Nanobody substitutions against a YgiT-type zinc finger protein

The target was a YgiT-type zinc finger protein: MQRKRKNMMDTCIWCKNSKLRDGETDIEVNIAGEVVIFPGIKCKICPECGEKYYDADSEQQKHIDEITHRLHTHYKSLHLRRKLSRSGDSLLLRIPRDVEREYGLNENIEVEISAYDKKKIIIEVV

The starting nanobody, numbered sequentially rather than by an antibody scheme, was: EVQLVESGGGLVQPGGSLRLSCAASGSTFNIRGSAWYRQAPGKGRELVAGIKKDGNTGYADSVKGRFTISRDNAKNTLYLQMNSLRPEDTAVYYCAFFPRNLHVGFTLVYWGQGTLVTVSS

Modelled complex:
């Protein structure tokens, strides 16, 4: 039942078996040129060398992995190129399937369309 | 991502021997080191033996001369030969792999699920 506060690694492999202490630190991750900071990450810290240890299967690390995966997927989806098409007198933009899936779009979704400069059209799901 | 499976634990009489194995699968590229830790009830996981990428080994004082760590890189398998076993060696033994993280100062630890070693008459 108690999945927290399980005894984990107590000894640094690098520093002649120095005892590790509990601590917290920020983790910086670079995702496609953007620095993302995960603050206050719990870890074990070696007082001799400063090495920080994280369990790969912890809930904390699973959460970090999930967010990192979503950011990678989101970044890839931001660089789609499509031609406009015409239907009668109107121009059409086809929503790429990847964007449709990521945002859960369908014909029942309402969007707000804004134009803030001459090069950008912003579509927001309401 | 690394998955680790330990085997070789069991019940053995004092003075006996066991050989533990830890088979690694998944992305074992760039492993900085690997180790065996053990945990007795109510205690933390203490280092038993470690082996670095360059082959250097280290042992807890309580097991020096009795235990030998080794690694077969072709099979991605870590071993612990345990001789002259004592009742105080009774614990769950865990293998740990320490990949080289590309982010400075951070080490993920991959653990196996453990294998029980009981040393008893």
């Amino acid at each position: 039942m108690q999945r927290k506060r399980k005894n984990m690694m107590d000894t640094c492999i690098w520093c002649k078996n120095s005892k590790l202490r509990d601590g917290e630190t920020d983790i910086e991750v670079n995702i496609a040129g953007e620095v993302v900071i995960f603050p206050g990450i719990k870890c074990k810290i070696c007082p001799e060398c400063g090495e920080k240890y994280y369990d790969a299967d912890s809930e904390q690390q699973k959460h970090i992995d999930e967010i990192t995966h979503r950011l990678h997927t989101h970044y890839k989806s931001l660089h789609l190129r499509r031609k406009l098409s015409r239907s009668g007198d109107s121009l059409l933009l086809r929503i790429p399937r990847d964007v449709e899936r990521e945002y859960g779009l369908n014909e029942n979704i309402e969007v707000e369309i804004s134009a803030y400069d001459k090069k950008k059209i912003i579509i927001e799901v309401v | 991502e690394v998955q680790l499976v330990e085997s070789g634990g069991g019940l053995v009489q004092p003075g006996g021997s066991l050989r533990l194995s830890c088979a690694a699968s998944g992305s074992t590229f760039n492993i900085r080191g690997s180790a065996w830790y053990r945990q007795a009830p109510g205690k933390g996981r203490e280092l038993v033996a470690g082996i670095k990428k360059d082959g250097n080994t280290g042992y807890a004082d309580s097991v020096k001369g009795r235990f030998t760590i080794s690694r077969d890189n072709a099979k991605n398998t870590l071993y612990l030969q345990m001789n002259s076993l004592r009742p105080e060696d009774t614990a769950v033994y865990y293998c740990a792999f320490f990949p080289r993280n590309l982010h400075v100062g951070f080490t993920l630890v991959y653990w196996g699920q453990g294998t029980l070693v009981t040393v008893s008459s």

All structures and changes in binding described here were computed predictions, not laboratory measurements.

Round 1 made H103R in the binder's CDR3, and the variant was predicted to bind more tightly than the starting design. His103 had rested against target Val29, whereas the arginine formed a hydrogen bond with target Tyr54. Its longer reach and hydrogen-bond donors probably suited this site. The variant became the reference, the best design so far and the base for further substitutions.

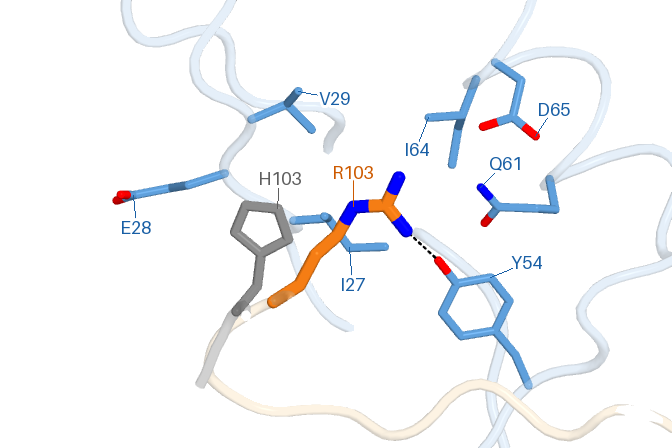
H103R near target Glu28, Val29 and Tyr54, with the old side chain in gray, the new one in orange and target residues in blue. Each close-up shows one of several predicted models, with close polar atoms joined by dashes; the description keeps to bonds found in a majority of the models.

Round 2 combined G58N and F106V, and the predicted effect on binding, judged against the reference, was an improvement. In CDR2, Gly58 had made no consistent contact, while the asparagine amide hydrogen-bonded to the backbone of target Ile13. In CDR3, the smaller Val106 kept the phenylalanine's contacts with target Lys52 and Tyr54 and also met Ile27. Either could have supplied the gain, and both were carried forward.

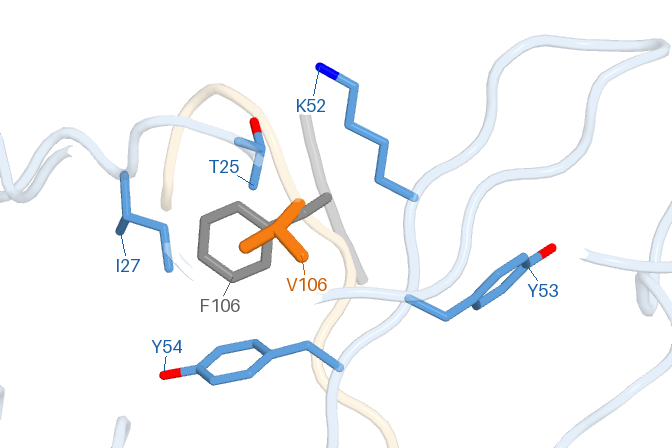
F106V beside target Ile27, Lys52 and Tyr54.

In round 3, the computed effect of R32E with F98L on binding was neutral. Arg32 in CDR1 had lain against target Trp14 and formed a salt bridge with Glu51; glutamate lost the bridge and only grazed the tryptophan. Leu98 in CDR3 still met target Ile13 and Tyr53 but no longer Met9. The salt bridge therefore seemed dispensable, unless other changes offset its loss. Neither substitution was kept.

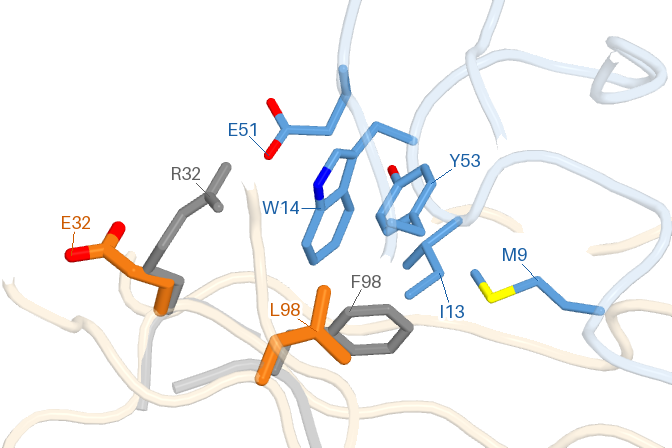
F98L and R32E with target Met9, Ile13, Trp14, Glu51 and Tyr53.

The round 4 variant, carrying N58Q, R103H, G105D and Y110L, was expected to bind less tightly than the reference. Gln58 preserved the bond to the target's Ile13 backbone. In CDR3, Leu110 met target Ala56 as tyrosine had, and position 105 stayed at the fringe of target Lys52. The clearest difference was at 103, where arginine had by now settled against target Ile27 and histidine only skimmed Glu28 and Asn30. Binder Trp111 also lost a hydrogen bond to target Asp55. A cost from restoring histidine would agree with round 1, although it was not isolated here. The reference stood.

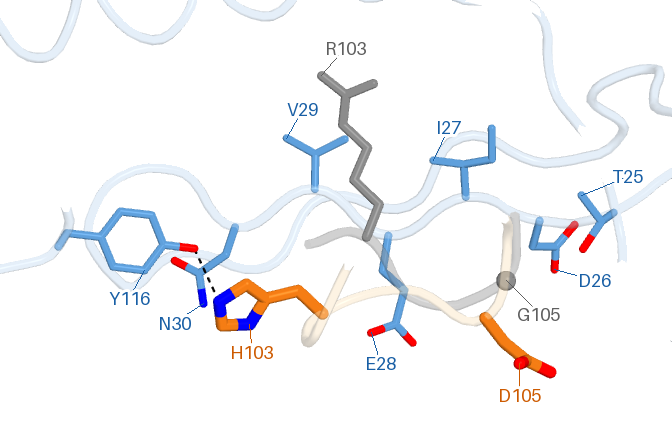
R103H and G105D along target residues Thr25 to Asn30.

Round 5 paired G105T with V109L in CDR3, and the result was a large reduction in predicted binding. Thr105, like glycine, hardly engaged target Lys52. Leu109 kept the main-chain hydrogen bonds to target Tyr54 and Ala56 and the contact with Tyr53. It also reached target Met9, while binder Phe98 lost its own contact with that methionine. Leucine may have crowded this hydrophobic cluster, or suited strand pairing less well than the beta-branched valine, but the contacts hardly explained so large a drop. Both were discarded.

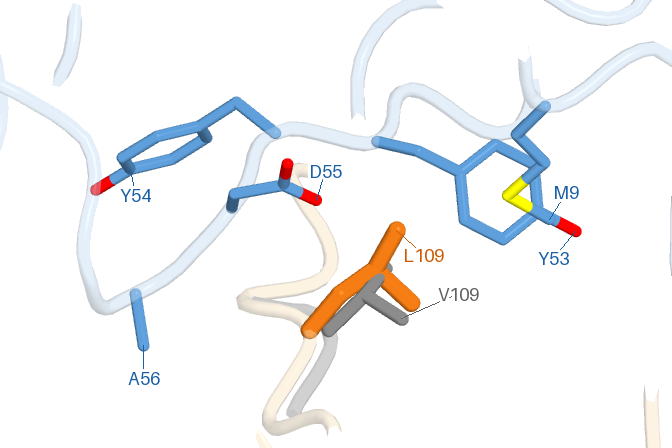
V109L among target Met9, Tyr53, Tyr54 and Ala56.

Round 6 tested A35Q alone in CDR1, and its modelled effect on binding was negative. Alanine had fitted against target Ile13, but glutamine scarcely touched it and the binder shifted on the target. Framework residues Tyr37 and Arg45 lost hydrogen bonds to the target backbone at Met8, Asp10 and Thr11. New contacts, including a salt bridge from binder Arg103 to target Glu28, did not compensate. The site apparently lacked room for a long polar side chain, and alanine stayed.

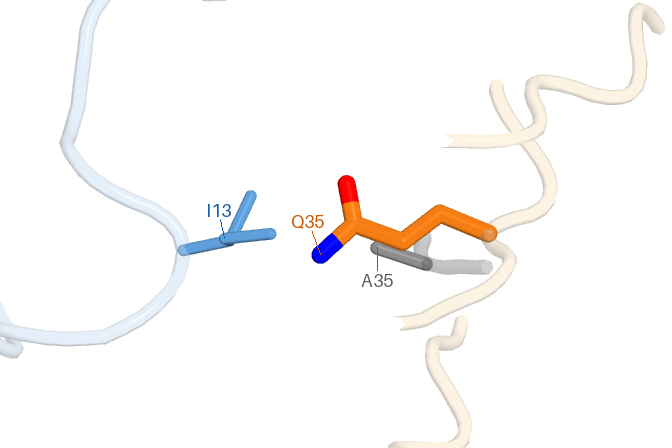
A35Q next to target Ile13.

In round 7, the S34R variant was predicted to bind about as well as the reference. Serine and arginine at this CDR1 position both made only glancing contact with target Ile13, suggesting that the side chain lay largely outside the interface. It was not adopted.

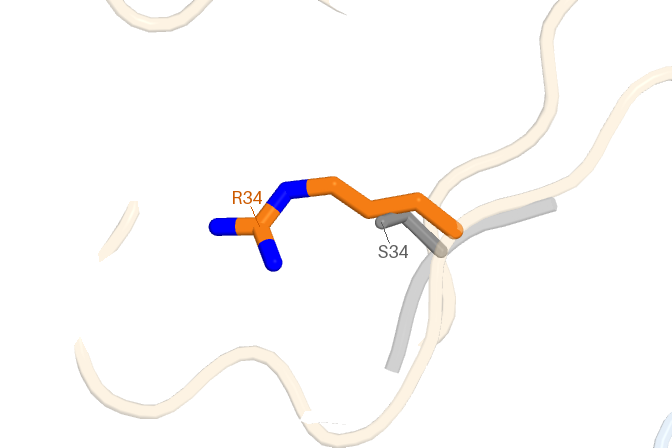
S34R, with no target residue close enough to be drawn.

Round 8 introduced S34M, L102Y, V104S and L108F, which together improved predicted binding over the reference. Met34 remained marginal to target Ile13. In CDR3, position 102 had no stable contact before or after, and Ser104 came just within reach of target Asp26, Ile27 and Glu28. Phe108 retained leucine's contacts with target Tyr54 and Ala56 and extended to Ile27. An aromatic ring spanning this hydrophobic patch was a plausible source of the gain, though it was never tested alone. All four entered the reference.

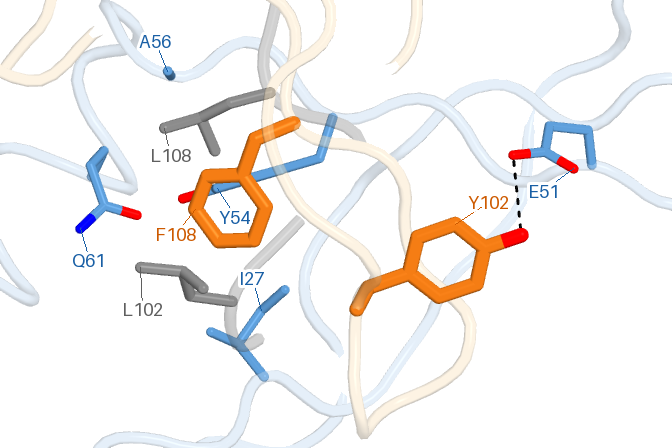
L108F and L102Y with target Ile27, Glu51, Tyr54 and Ala56.

Round 9 brought F98T, S104N, G105L and F108W, with a strongly negative computed effect on binding. Binder Phe98 had sat among target Met9, Ile13 and Tyr53, whereas the small, polar threonine only brushed Ile13 and Trp14. Binder Trp108 held target Tyr54 and Ala56 but exchanged Ile27 for Gln61. Asn104 leaned on target Ile27, and Leu105 remained peripheral. Loss of hydrophobic bulk at 98 was a likely cause, consistent with leucine's earlier tolerance there, but the other changes may have contributed. None was retained.

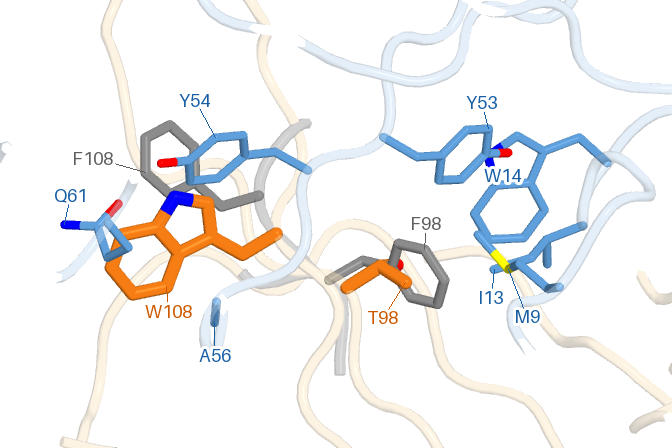
F108W and F98T with target Met9, Ile13, Tyr53, Tyr54 and Gln61.

The round 10 variant, F108M with Y110W, was expected to bind less tightly than the reference. Met108 also traded target Ile27 for Gln61 while keeping Tyr54 and Ala56. Trp110 met target Ala56 just as tyrosine had, and binder Trp111 lost contact with target Met8. This again suggested that phenylalanine fitted position 108 well, without excluding a cost at 110. The reference was unchanged.

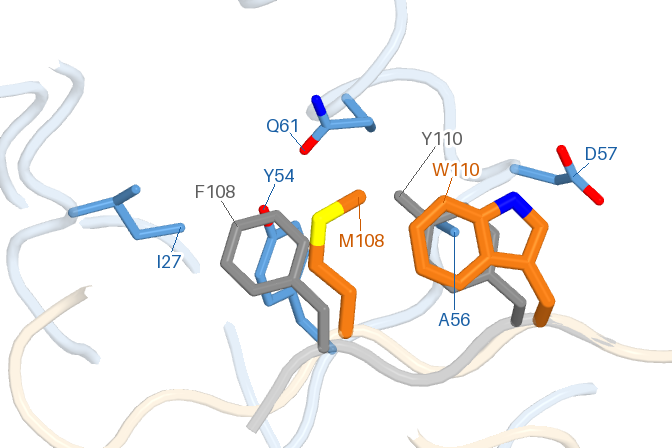
F108M and Y110W near target Ile27, Tyr54, Ala56 and Gln61.

Round 11 made G33D and G105K, and their predicted effect on binding relative to the reference was an improvement. In CDR1, Asp33 lay against target Trp14, which glycine had hardly reached. Lys105 still only grazed target Lys52. Elsewhere, binder Asn58, Arg103 and Thr107 gained packing against target Trp14, Glu28 and Glu51, respectively, while binder Val106 lost target Thr25, Ile27 and Tyr54. Fuller enclosure of the tryptophan ring may have helped, as may an adjustment of CDR3. Both substitutions were carried forward.

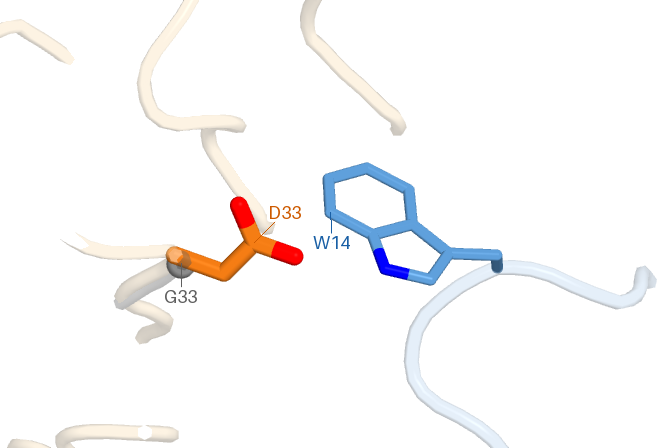
G33D beside target Trp14.

In round 12, the modelled effect of R103Y and V109N on binding was strongly negative. Arg103 had contacted target Glu28, and Val109 had nestled against target Met9 and Tyr53 while pairing with the backbone of Tyr54 and Ala56. The variant could not be placed reliably on the target, so its contacts were unknown. A polar amide in the valine's hydrophobic site would plausibly be costly, as might losing the arginine. Both were dropped.

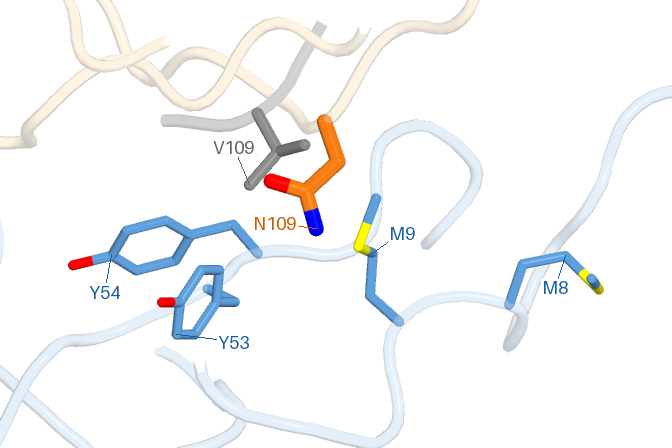
V109N with target Met8, Met9, Tyr53 and Tyr54.

Round 13 tried M34I, and the variant was predicted to bind about as tightly as the reference. Isoleucine, like methionine, had little contact with target Ile13. Neighbouring binder Asp33 gained a hydrogen bond to target Trp14 without evident benefit. Position 34 again appeared tolerant, and methionine remained.

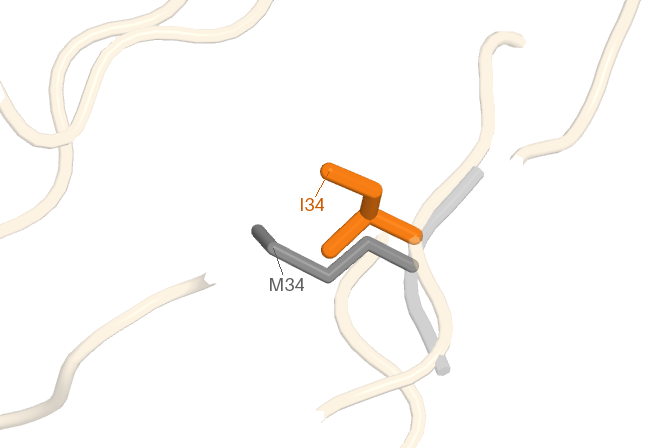
M34I, with no target residue near enough to be shown.

Round 14 combined N58D and R100A, and the outcome was a reduction in predicted binding. Asp58 lost asparagine's hydrogen bond to the target's Ile13 backbone and its contact with Trp14, leaving a faint approach to Lys16. Unlike the amide, a carboxylate cannot donate a hydrogen bond. In CDR3, Arg100 had formed a salt bridge with target Glu51, whereas alanine made no lasting contact. Either loss could have accounted for the result, and neither substitution was kept.

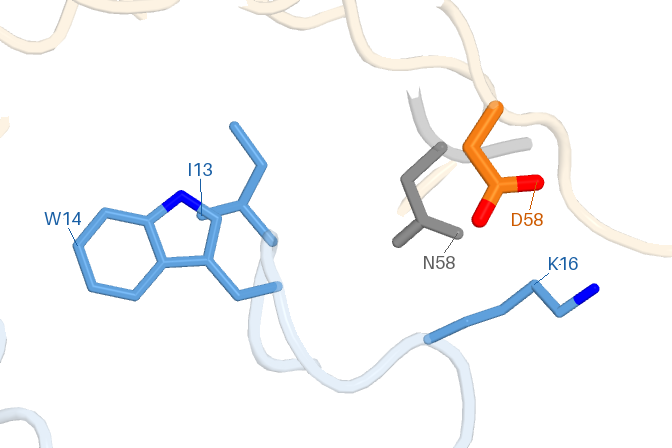
N58D near target Ile13, Trp14 and Lys16.

Round 15 paired K52Y with N58D, both in CDR2, and the computed effect on binding was strongly negative. Binder Tyr52 kept lysine's contact with target Trp14 and added Ile13, while Asp58 exchanged the backbone bond for a salt bridge with target Lys16. However, binder Asp33 lost its contact with target Trp14, and binder Ala35 and Tyr37 lost their packing and hydrogen bond, respectively, to target Ile13. The bulky ring may have displaced its neighbours from this target loop. The pair was rejected.

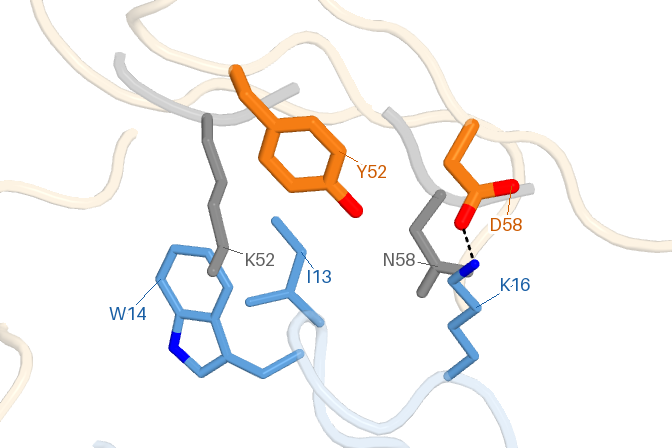
N58D and K52Y around target Ile13, Trp14 and Lys16.

The round 16 variant, with I51L, N58Y, R103L and T107A, was expected to bind far less tightly than the reference. Position 51 in CDR2 stayed marginal to target Trp14. Tyr58 gave up target Ile13 and Trp14 for Lys16, which lost its salt bridge to binder Asp61. Leu103 met target Glu28 and Asn30 but lacked arginine's complementary charge. In CDR3, Ala107 kept the main-chain pairing with target Lys52 and Tyr54 but, having no hydroxyl, lost threonine's hydrogen bond to Glu51. These costs could not be separated, and the reference stood.

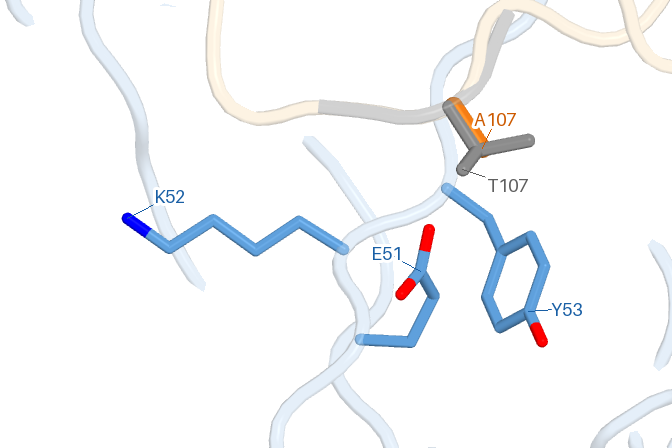
T107A beside target Glu51, Lys52 and Tyr53.

The best design was the one from round 11, predicted to bind far better than the start. It carried G33D, S34M, G58N, L102Y, H103R, V104S, G105K, F106V and L108F, and its interface was modelled with confidence.

Its sequence was: EVQLVESGGGLVQPGGSLRLSCAASGSTFNIRDMAWYRQAPGKGRELVAGIKKDGNTNYADSVKGRFTISRDNAKNTLYLQMNSLRPEDTAVYYCAFFPRNYRSKVTFVYWGQGTLVTVSS

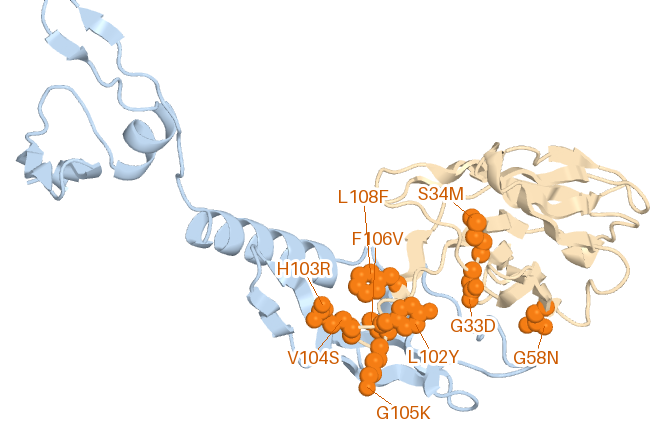
The whole final complex, with the target in pale blue, the binder in pale orange and side chains that differ from the start as orange spheres.

Overall, the predictions favored a binder whose CDR3 paired with the target backbone from Lys52 to Ala56 through Thr107 and Val109. Around that pairing they favored hydrophobic bulk at 98 against target Met9, Ile13 and Tyr53, and phenylalanine at 108 across target Ile27, Tyr54 and Ala56. Binder Arg100 and the Thr107 hydroxyl suited target Glu51, and Arg103, the only improvement isolated in a single substitution, ended beside target Glu28.

Against the target loop from Asn7 to Trp14, the predictions favored a close fit of binder Asp33, a small Ala35, a flexible Lys52 and the amide of Asn58, supported by framework Tyr37, Arg45, Leu47 and Trp111. Binder position 34 tolerated varied side chains, while glutamine at 35 was disfavored. Variants with threonine at 98, leucine or asparagine at 109, tyrosine at 52, or replacements for Asn58, Arg100, Arg103, Thr107 or Phe108 were also predicted to bind less well, although each of those warnings came from combined substitutions.